Sequence changes in a minibinder against an IclR family transcriptional regulator

The target is an IclR family transcriptional regulator from Bacteroidota.

Target sequence: MNKEIKKSDFVQSLEKGLNVINAFDMDHEQMTLSDVAKKVDLTRANARRILLTLQHLGYVTSLDGKLFSLTPKVLSLGYSYLSGLPFRELAQPYMQELAKEINESCSMSVLDNSDIVYIARVHTKRIMTISLGVGTRLPAHATSMGKVLLASMDPMEAAKLIGQMKFEELTPFTLSKNAFIQHLDVVRKQGWAISDQELEIGVRSIACPIRDKKGKVIAAINISGHASRVTLEDLVKKYLSALKDKVEKIEHALINL

Starting binder sequence: MKKKLTVKEYLEEYKKREGMKFDVNSDDPAEKALVRHLASMQYFRGKFEGVTLEELFEFEDSL

Here is the predicted structure of the unmutated complex.
């Protein structure tokens, strides 16, 4: 959890600028000034100043002066983070092998507060109902990777974070806060976790941690598929061993990093 | 009649209800891992009325 910040240290215009950048998405690839102001809850005057600043800095462009869109420069923000994760590139071929072997999707994520953030993914041609890609955020409590990552934290830090998390009931299978806390003891002992339709009906996954050479968990990796195709028996009896084999190879490669 | 079911008895009811094929008496380590997972999840989902956490762990440790 982040420390409290003094009000005098907080730069509101920076917050607003980041909110404007984050307002663009698949459904809002281009927006007018008024669209932006409404979406981020700013006055038109404030939104205009932010957009013109972002345009001057090269993060936003406008072809006709009316419609604004992001430029490719915004990718440099994500790349600055991802370039510090060389294990991500090392893991990619093993994730590809795993996805090919099991014919299901394989993803890698890290924990950021109460969410997991996807940092790598290998698709099959099958489509899940949730659109997933690098940068996607999902609630940690409903995901197999989130369970593994929370179980790997220092117990006192995990307890503080869990105490502040919303345990939204996303499906009838989503665990309550108290049940989740007890379940983490099981996850910690066994070293893997399943999410059985806890995020979305029909979505099943199993996850393992990835450890660096010092034994610190630095990420989680999963196999994910649809319940019509993937049984709980498959996850534990077939996919877990395949996942563990690839994790071992990834962790071995990390020793030489 | 208000008989308290054991973890094993609840799992057999679950198995029958869902048409699953796991074997609570298997010597196969992967099957044991599956049975432990199912027991834990059914317990944490509140499906094992009257079962304590200690009873759950005793069952899982016995596998």

All structures and binding effects described here are predicted by computation, and none has been measured.

The first design introduces Glu31→Tyr into helix 2 of the starting binder, which serves as the baseline. Glu31 forms a salt bridge with target Lys237. Relative to the baseline, predicted affinity decreases. The variant cannot be placed reliably on the target, but a likely cause is that neutral tyrosine cannot replace the charge pairing.

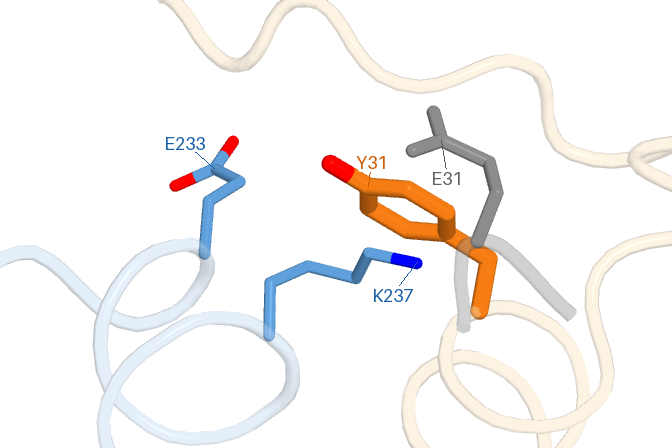
Glu31→Tyr, with the old side chain in gray, the new one in orange, and target Glu233 and Lys237 in blue. Each close-up shows one of several predicted models, with close polar atoms joined by dashes; the text follows the consensus of the predictions, so the two can differ.

Phe44→Arg replaces a helix 2 ring that rests against target Ala179, Gln182, His183 and Val186. Following this change, the modelled complex is much less stable. No dependable binding geometry emerges. A flexible, charged side chain is probably a poor substitute for a flat, nonpolar ring on this patch.

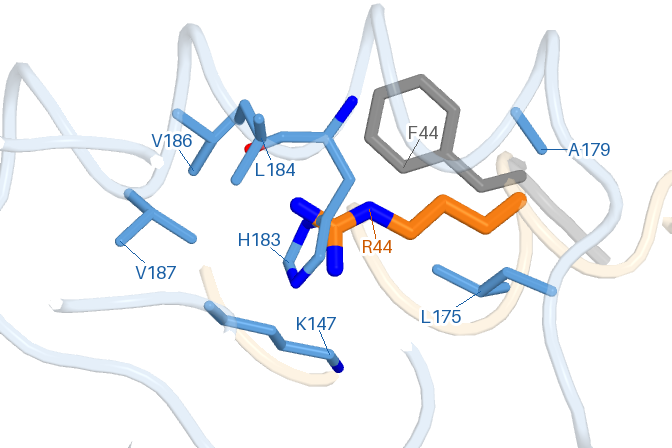
Phe44→Arg superimposed on the baseline pose, with target residues including Leu175, Ala179, His183 and Val186.

Ser40→Ile alters a helix 2 residue that only grazes target Val186. This variant is predicted to be a weaker binder than the baseline. Its position on the target is uncertain, and the serine's marginal contact does not explain the loss.

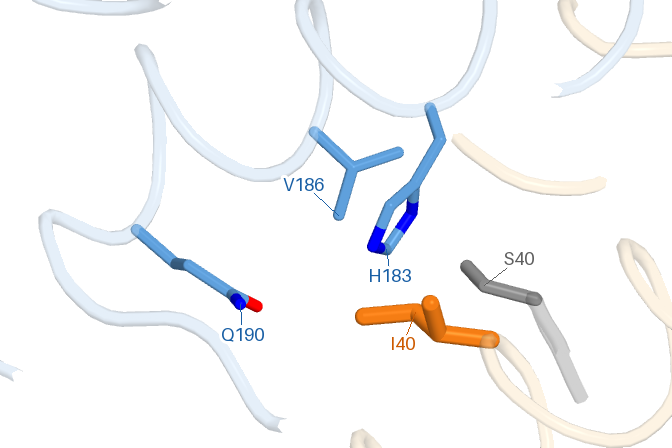
Ser40→Ile beside target His183, Val186 and Gln190.

Ala30→His/Arg45→Phe makes two changes in helix 2. Ala30 lies against target Lys237, while Arg45 contacts target Phe173 and engages target Asp196 through both a salt bridge and a hydrogen bond to its backbone. The pair severely compromises predicted affinity and leaves the binding mode unresolved. Phenylalanine cannot make the polar bonds of arginine, which may account for the loss, although His30 could also contribute.

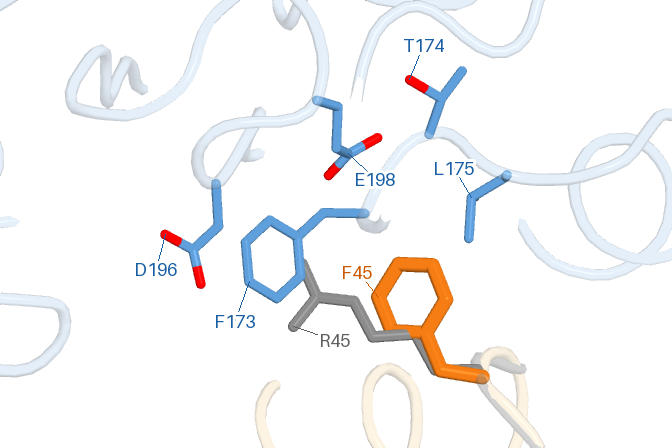
Arg45→Phe overlaid on the baseline pose, with target residues including Phe173, Asp196 and Glu198.

Leu34→Tyr/Arg45→Val replaces the same arginine along with a helix 2 leucine that touches target Leu232, Glu233 and Val236. Computed affinity falls far below that of the baseline, and no trustworthy arrangement is found. Valine cannot pair with target Asp196, and tyrosine may be too bulky for the leucine's site, but these effects cannot be separated.

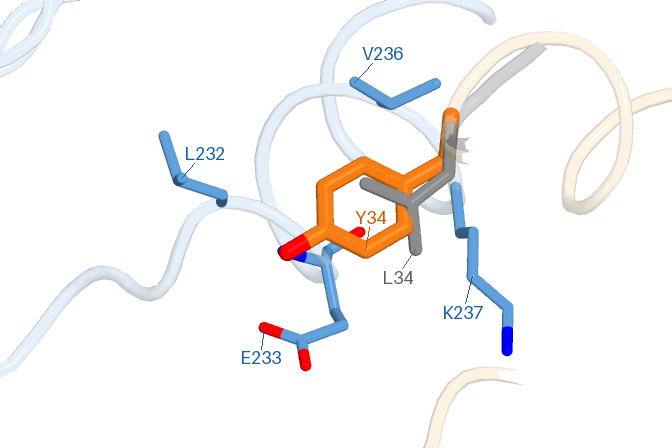
Leu34→Tyr superimposed on the baseline pose, near target Leu232, Glu233, Val236 and Lys237.

Leu53→Phe changes a helix 3 residue in contact with target Gln182. The resulting complex is predicted to be more stable. Phe53 keeps that contact and extends to target Asp185 and Val186, suggesting that the broader ring covers this target helix more fully. Elsewhere, binder His37, Met41 and Phe57 gain contacts with target Val236, Leu232 and Asp185, respectively, while Met41 leaves target Leu175 and Phe44 leaves target Val186. This design becomes the baseline.

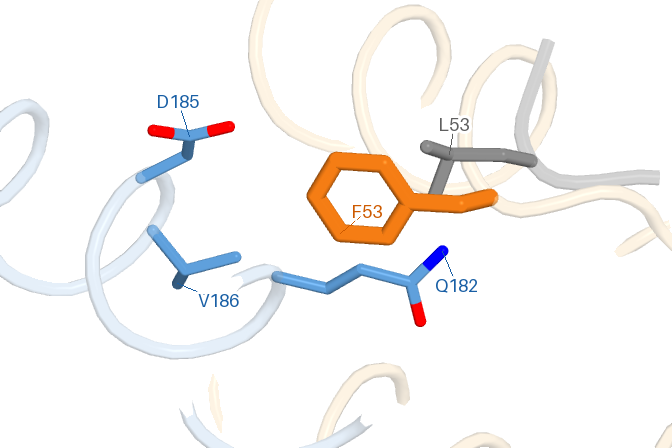
Leu53→Phe with target Gln182, Asp185 and Val186.

Phe44→Arg/Glu60→Tyr spans helices 2 and 3. In the new baseline, Phe44 sits against target Leu175, Ala179, Gln182 and His183, and Glu60 just brushes target Val186. The variant is expected to be a much weaker binder, and it has no well-defined placement. Arg44 was already damaging alone and is the likelier cause, so little can be concluded about Tyr60.

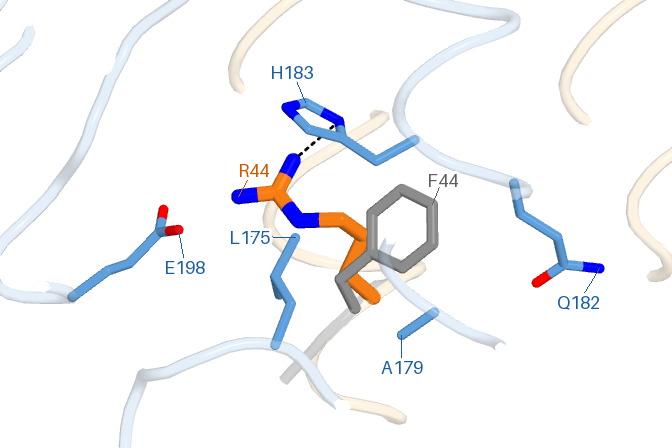
Phe44→Arg among target Leu175, Ala179, Gln182, His183 and Glu198.

Ala30→Phe/Phe57→Asn changes the helix 2 alanine next to target Lys237 and a helix 3 ring lying over target Asp185, Val186 and Lys189. Together the changes sharply reduce predicted affinity. The new contacts cannot be assigned with confidence. Crowding at position 30 and loss of nonpolar surface at position 57 are both plausible causes.

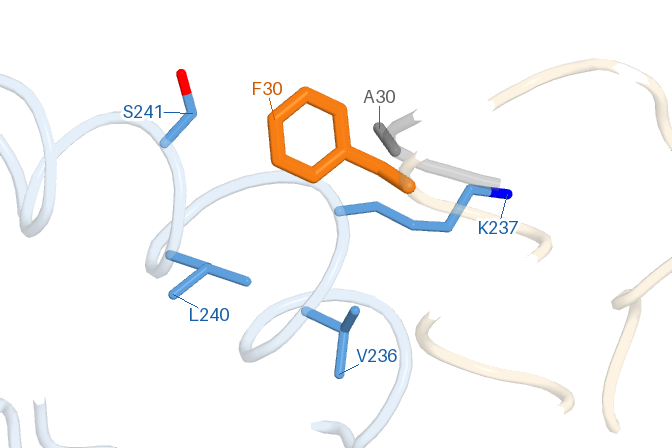
Ala30→Phe near target Val236, Lys237, Leu240 and Ser241.

Met41→Gln replaces a helix 2 side chain that leans on target Leu232. With the baseline as reference, predicted affinity increases greatly. Gln41 forms a hydrogen bond to target Asp196, the residue also held by binder Arg45. Glutamine has about the reach of methionine but ends in an amide, which probably suits the neighborhood of this acidic residue better. The baseline now carries Gln41 and Phe53.

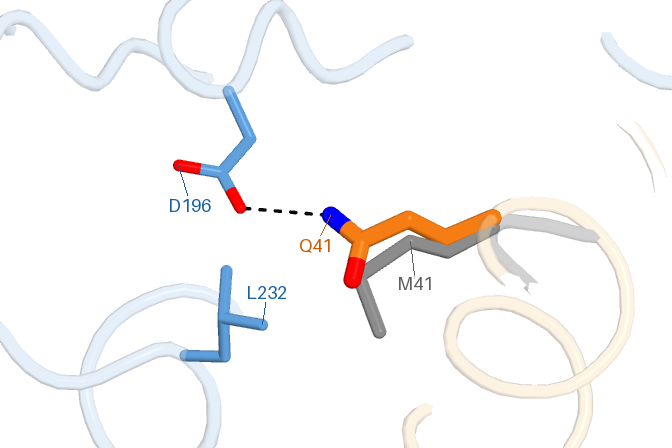
Met41→Gln with target Asp196 and Leu232.

Phe53→Ser exchanges the helix 3 ring that covers target Gln182, Asp185 and Val186 for a small polar group. Following the change, the computed complex is far less stable. Ser53 scarcely reaches target Gln182, and binder Phe57 loses contact with target Asp185 and Lys189. The ring at position 53 therefore appears both to supply packing and to help seat its neighbor one helical turn away.

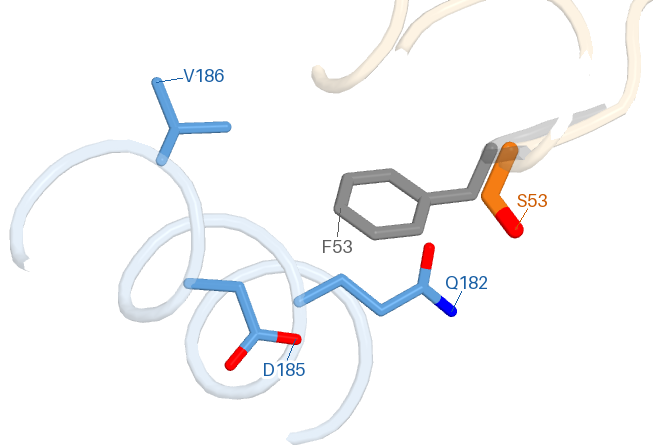
Phe53→Ser beside target Gln182, Asp185 and Val186.

Phe44→Gln places an amide where the helix 2 ring meets target Ala179, Gln182 and His183. As a variant of the baseline, it is predicted to bind much more weakly, and no reliable complex is obtained. Since neutral glutamine fares poorly as arginine does, the missing ring is a better explanation than added charge alone.

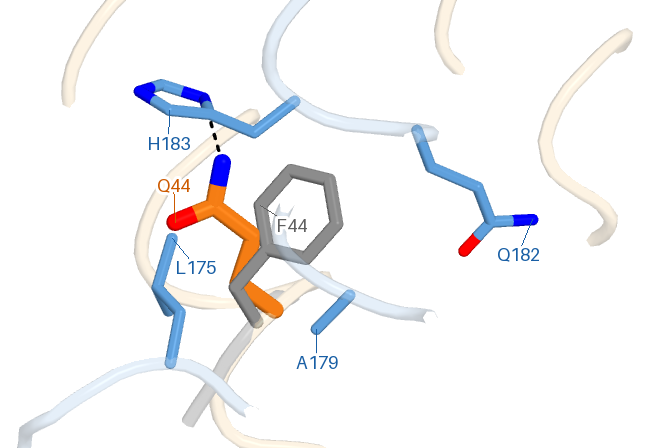
Phe44→Gln with target Leu175, Ala179, Gln182 and His183.

Phe53→Asp puts a carboxylate at the helix 3 position that contacts target Gln182, Asp185 and Val186. The change strongly compromises modelled affinity and leaves the binder's orientation in doubt. Like serine, aspartate probably offers too little packing surface, and it may also be repelled by target Asp185.

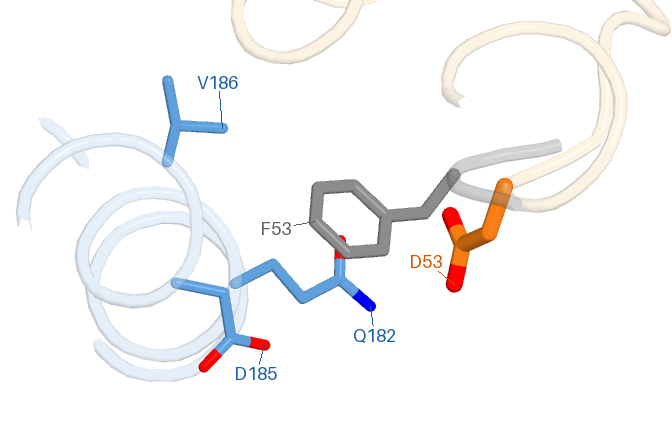
Phe53→Asp near target Gln182, Asp185 and Val186.

Glu31→Asp/Phe44→Tyr, both in helix 2, shortens the acid paired with target Lys237 and adds a hydroxyl to the ring against target Ala179, Gln182 and His183. Predicted affinity drops steeply from the baseline, with no settled binding geometry. Although both changes are chemically conservative, the shorter acid may miss the lysine, or the hydroxyl may not fit. Neither is tested alone.

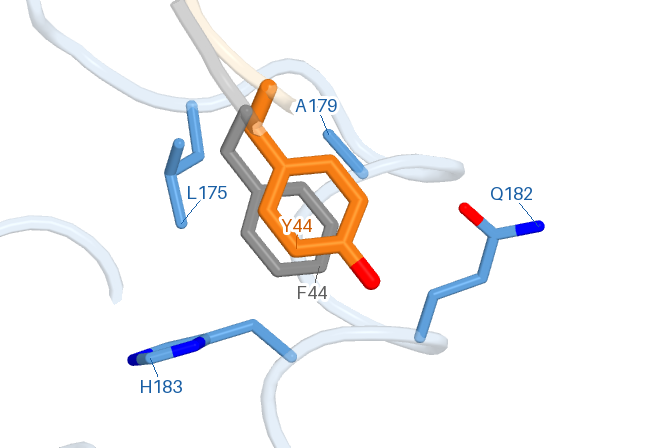
Phe44→Tyr among target Leu175, Ala179, Gln182 and His183.

Asp61→Gln replaces a helix 3 residue that forms a salt bridge with target Lys189. The complex is then expected to be less stable. Gln61 still touches the lysine but has no charge to pair with it, which suggests that the electrostatic attraction matters beyond simple contact.

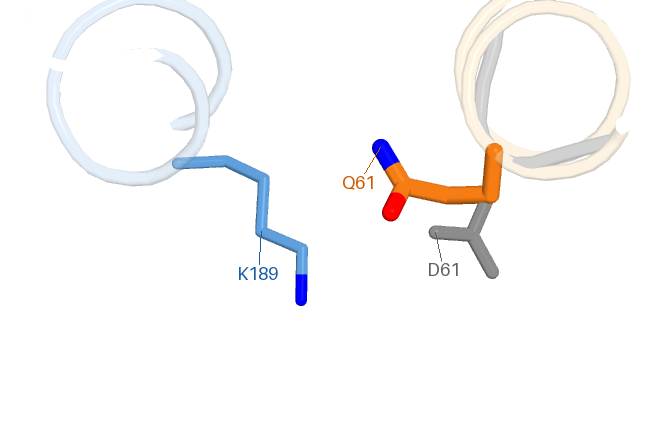
Asp61→Gln with target Lys189.

Arg45→Gln changes the helix 2 residue that lies against target Phe173 and bonds to the side chain and backbone of target Asp196. This variant is a far weaker binder in the prediction. Gln45 makes only glancing contact with Phe173 and loses the bonds to Asp196. Because this change is made alone, it points to a need for arginine's length and charge, consistent with the designs containing Phe45 and Val45.

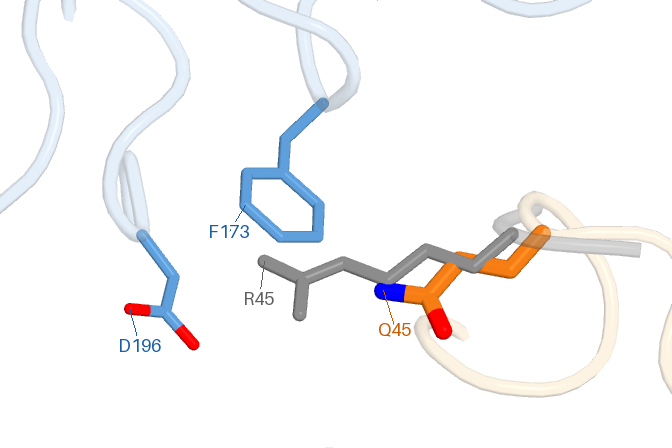
Arg45→Gln beside target Phe173 and Asp196.

Ala33→Glu/Gln41→Ala alters helix 2, where Ala33 lightly touches target Trp192 and Val236 and Gln41 hydrogen-bonds to target Asp196. The combination lowers predicted affinity. Glu33 settles against target Trp192, whereas Ala41 has no persistent contact with the target. Loss of the hydrogen bond is a likely cause, although the separate effect of Glu33 is unknown.

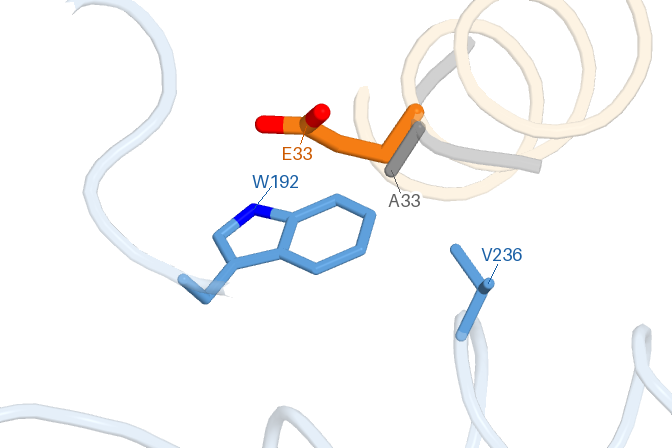
Ala33→Glu with target Trp192 and Val236.

His37→Ala/Glu60→Leu replaces a helix 2 histidine that contacts target Ile194, Leu232 and Val236, and the helix 3 glutamate that skims target Val186. Predicted affinity increases over the baseline. Ala37 sits against target Trp192 and Val236, and Leu60 makes fuller contact with target Val186. Binder Arg36 gains a hydrogen bond to target Gln190 and binder Leu38 meets target Leu232, while binder Leu34 parts from target Val236. The smaller alanine may let helix 2 settle differently, and leucine is a natural nonpolar partner for valine, but neither change can be credited alone. Both are retained.

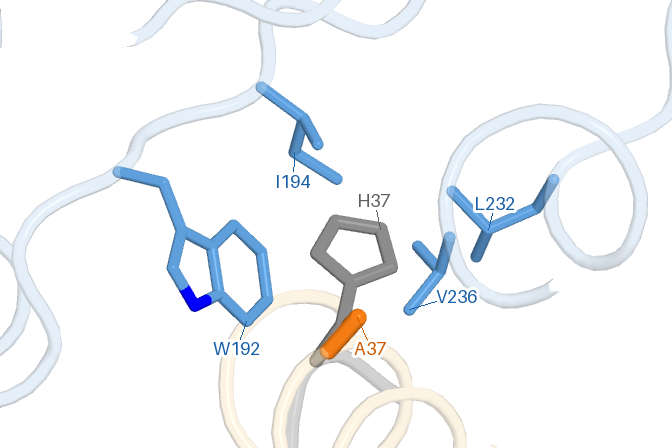
His37→Ala among target Trp192, Ile194, Leu232 and Val236.

The best design overall carries His37→Ala/Met41→Gln/Leu53→Phe/Glu60→Leu. It is predicted to bind far better than the starting binder, and its interface is modelled with confidence.

Final binder sequence: MKKKLTVKEYLEEYKKREGMKFDVNSDDPAEKALVRALASQQYFRGKFEGVTFEELFEFLDSL

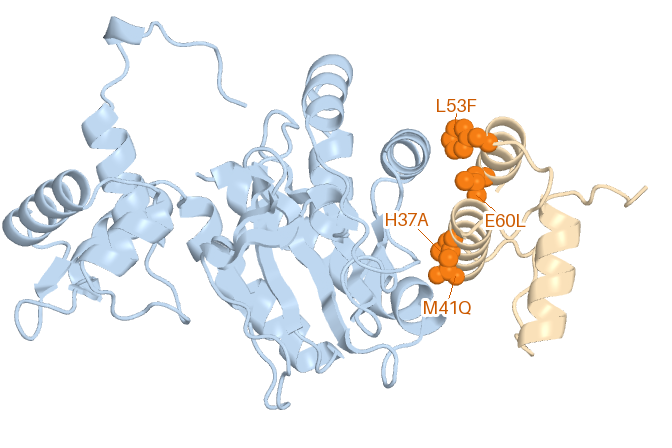
The whole final complex, with the target in pale blue, the binder in pale orange and the side chains that differ from the start as orange spheres.

The predictions favor a binder that covers the target helix from Ala179 to Lys189 with nonpolar rings. Binder position 44 prefers phenylalanine to arginine or glutamine, and position 53 prefers it to leucine and strongly to serine or aspartate. Binder Phe57 and Leu60 extend this surface over target Val186, and a small Ala37 fits against target Trp192 and Val236, with binder Ala30, Leu34 and Leu38 lining the target helix from Leu232 to Lys237. Support for these latter positions comes only from combined changes or modelled contacts.

Around this packing, the predictions favor matched polar partners: binder Gln41 and Arg45 for target Asp196, binder Glu31 for target Lys237, and binder Asp61 for target Lys189, with binder Arg36 also bonding to target Gln190. The changes to avoid, as computed, are polar or charged replacements for the interface rings, removal of Arg45, and neutralizing either acid that faces a target lysine.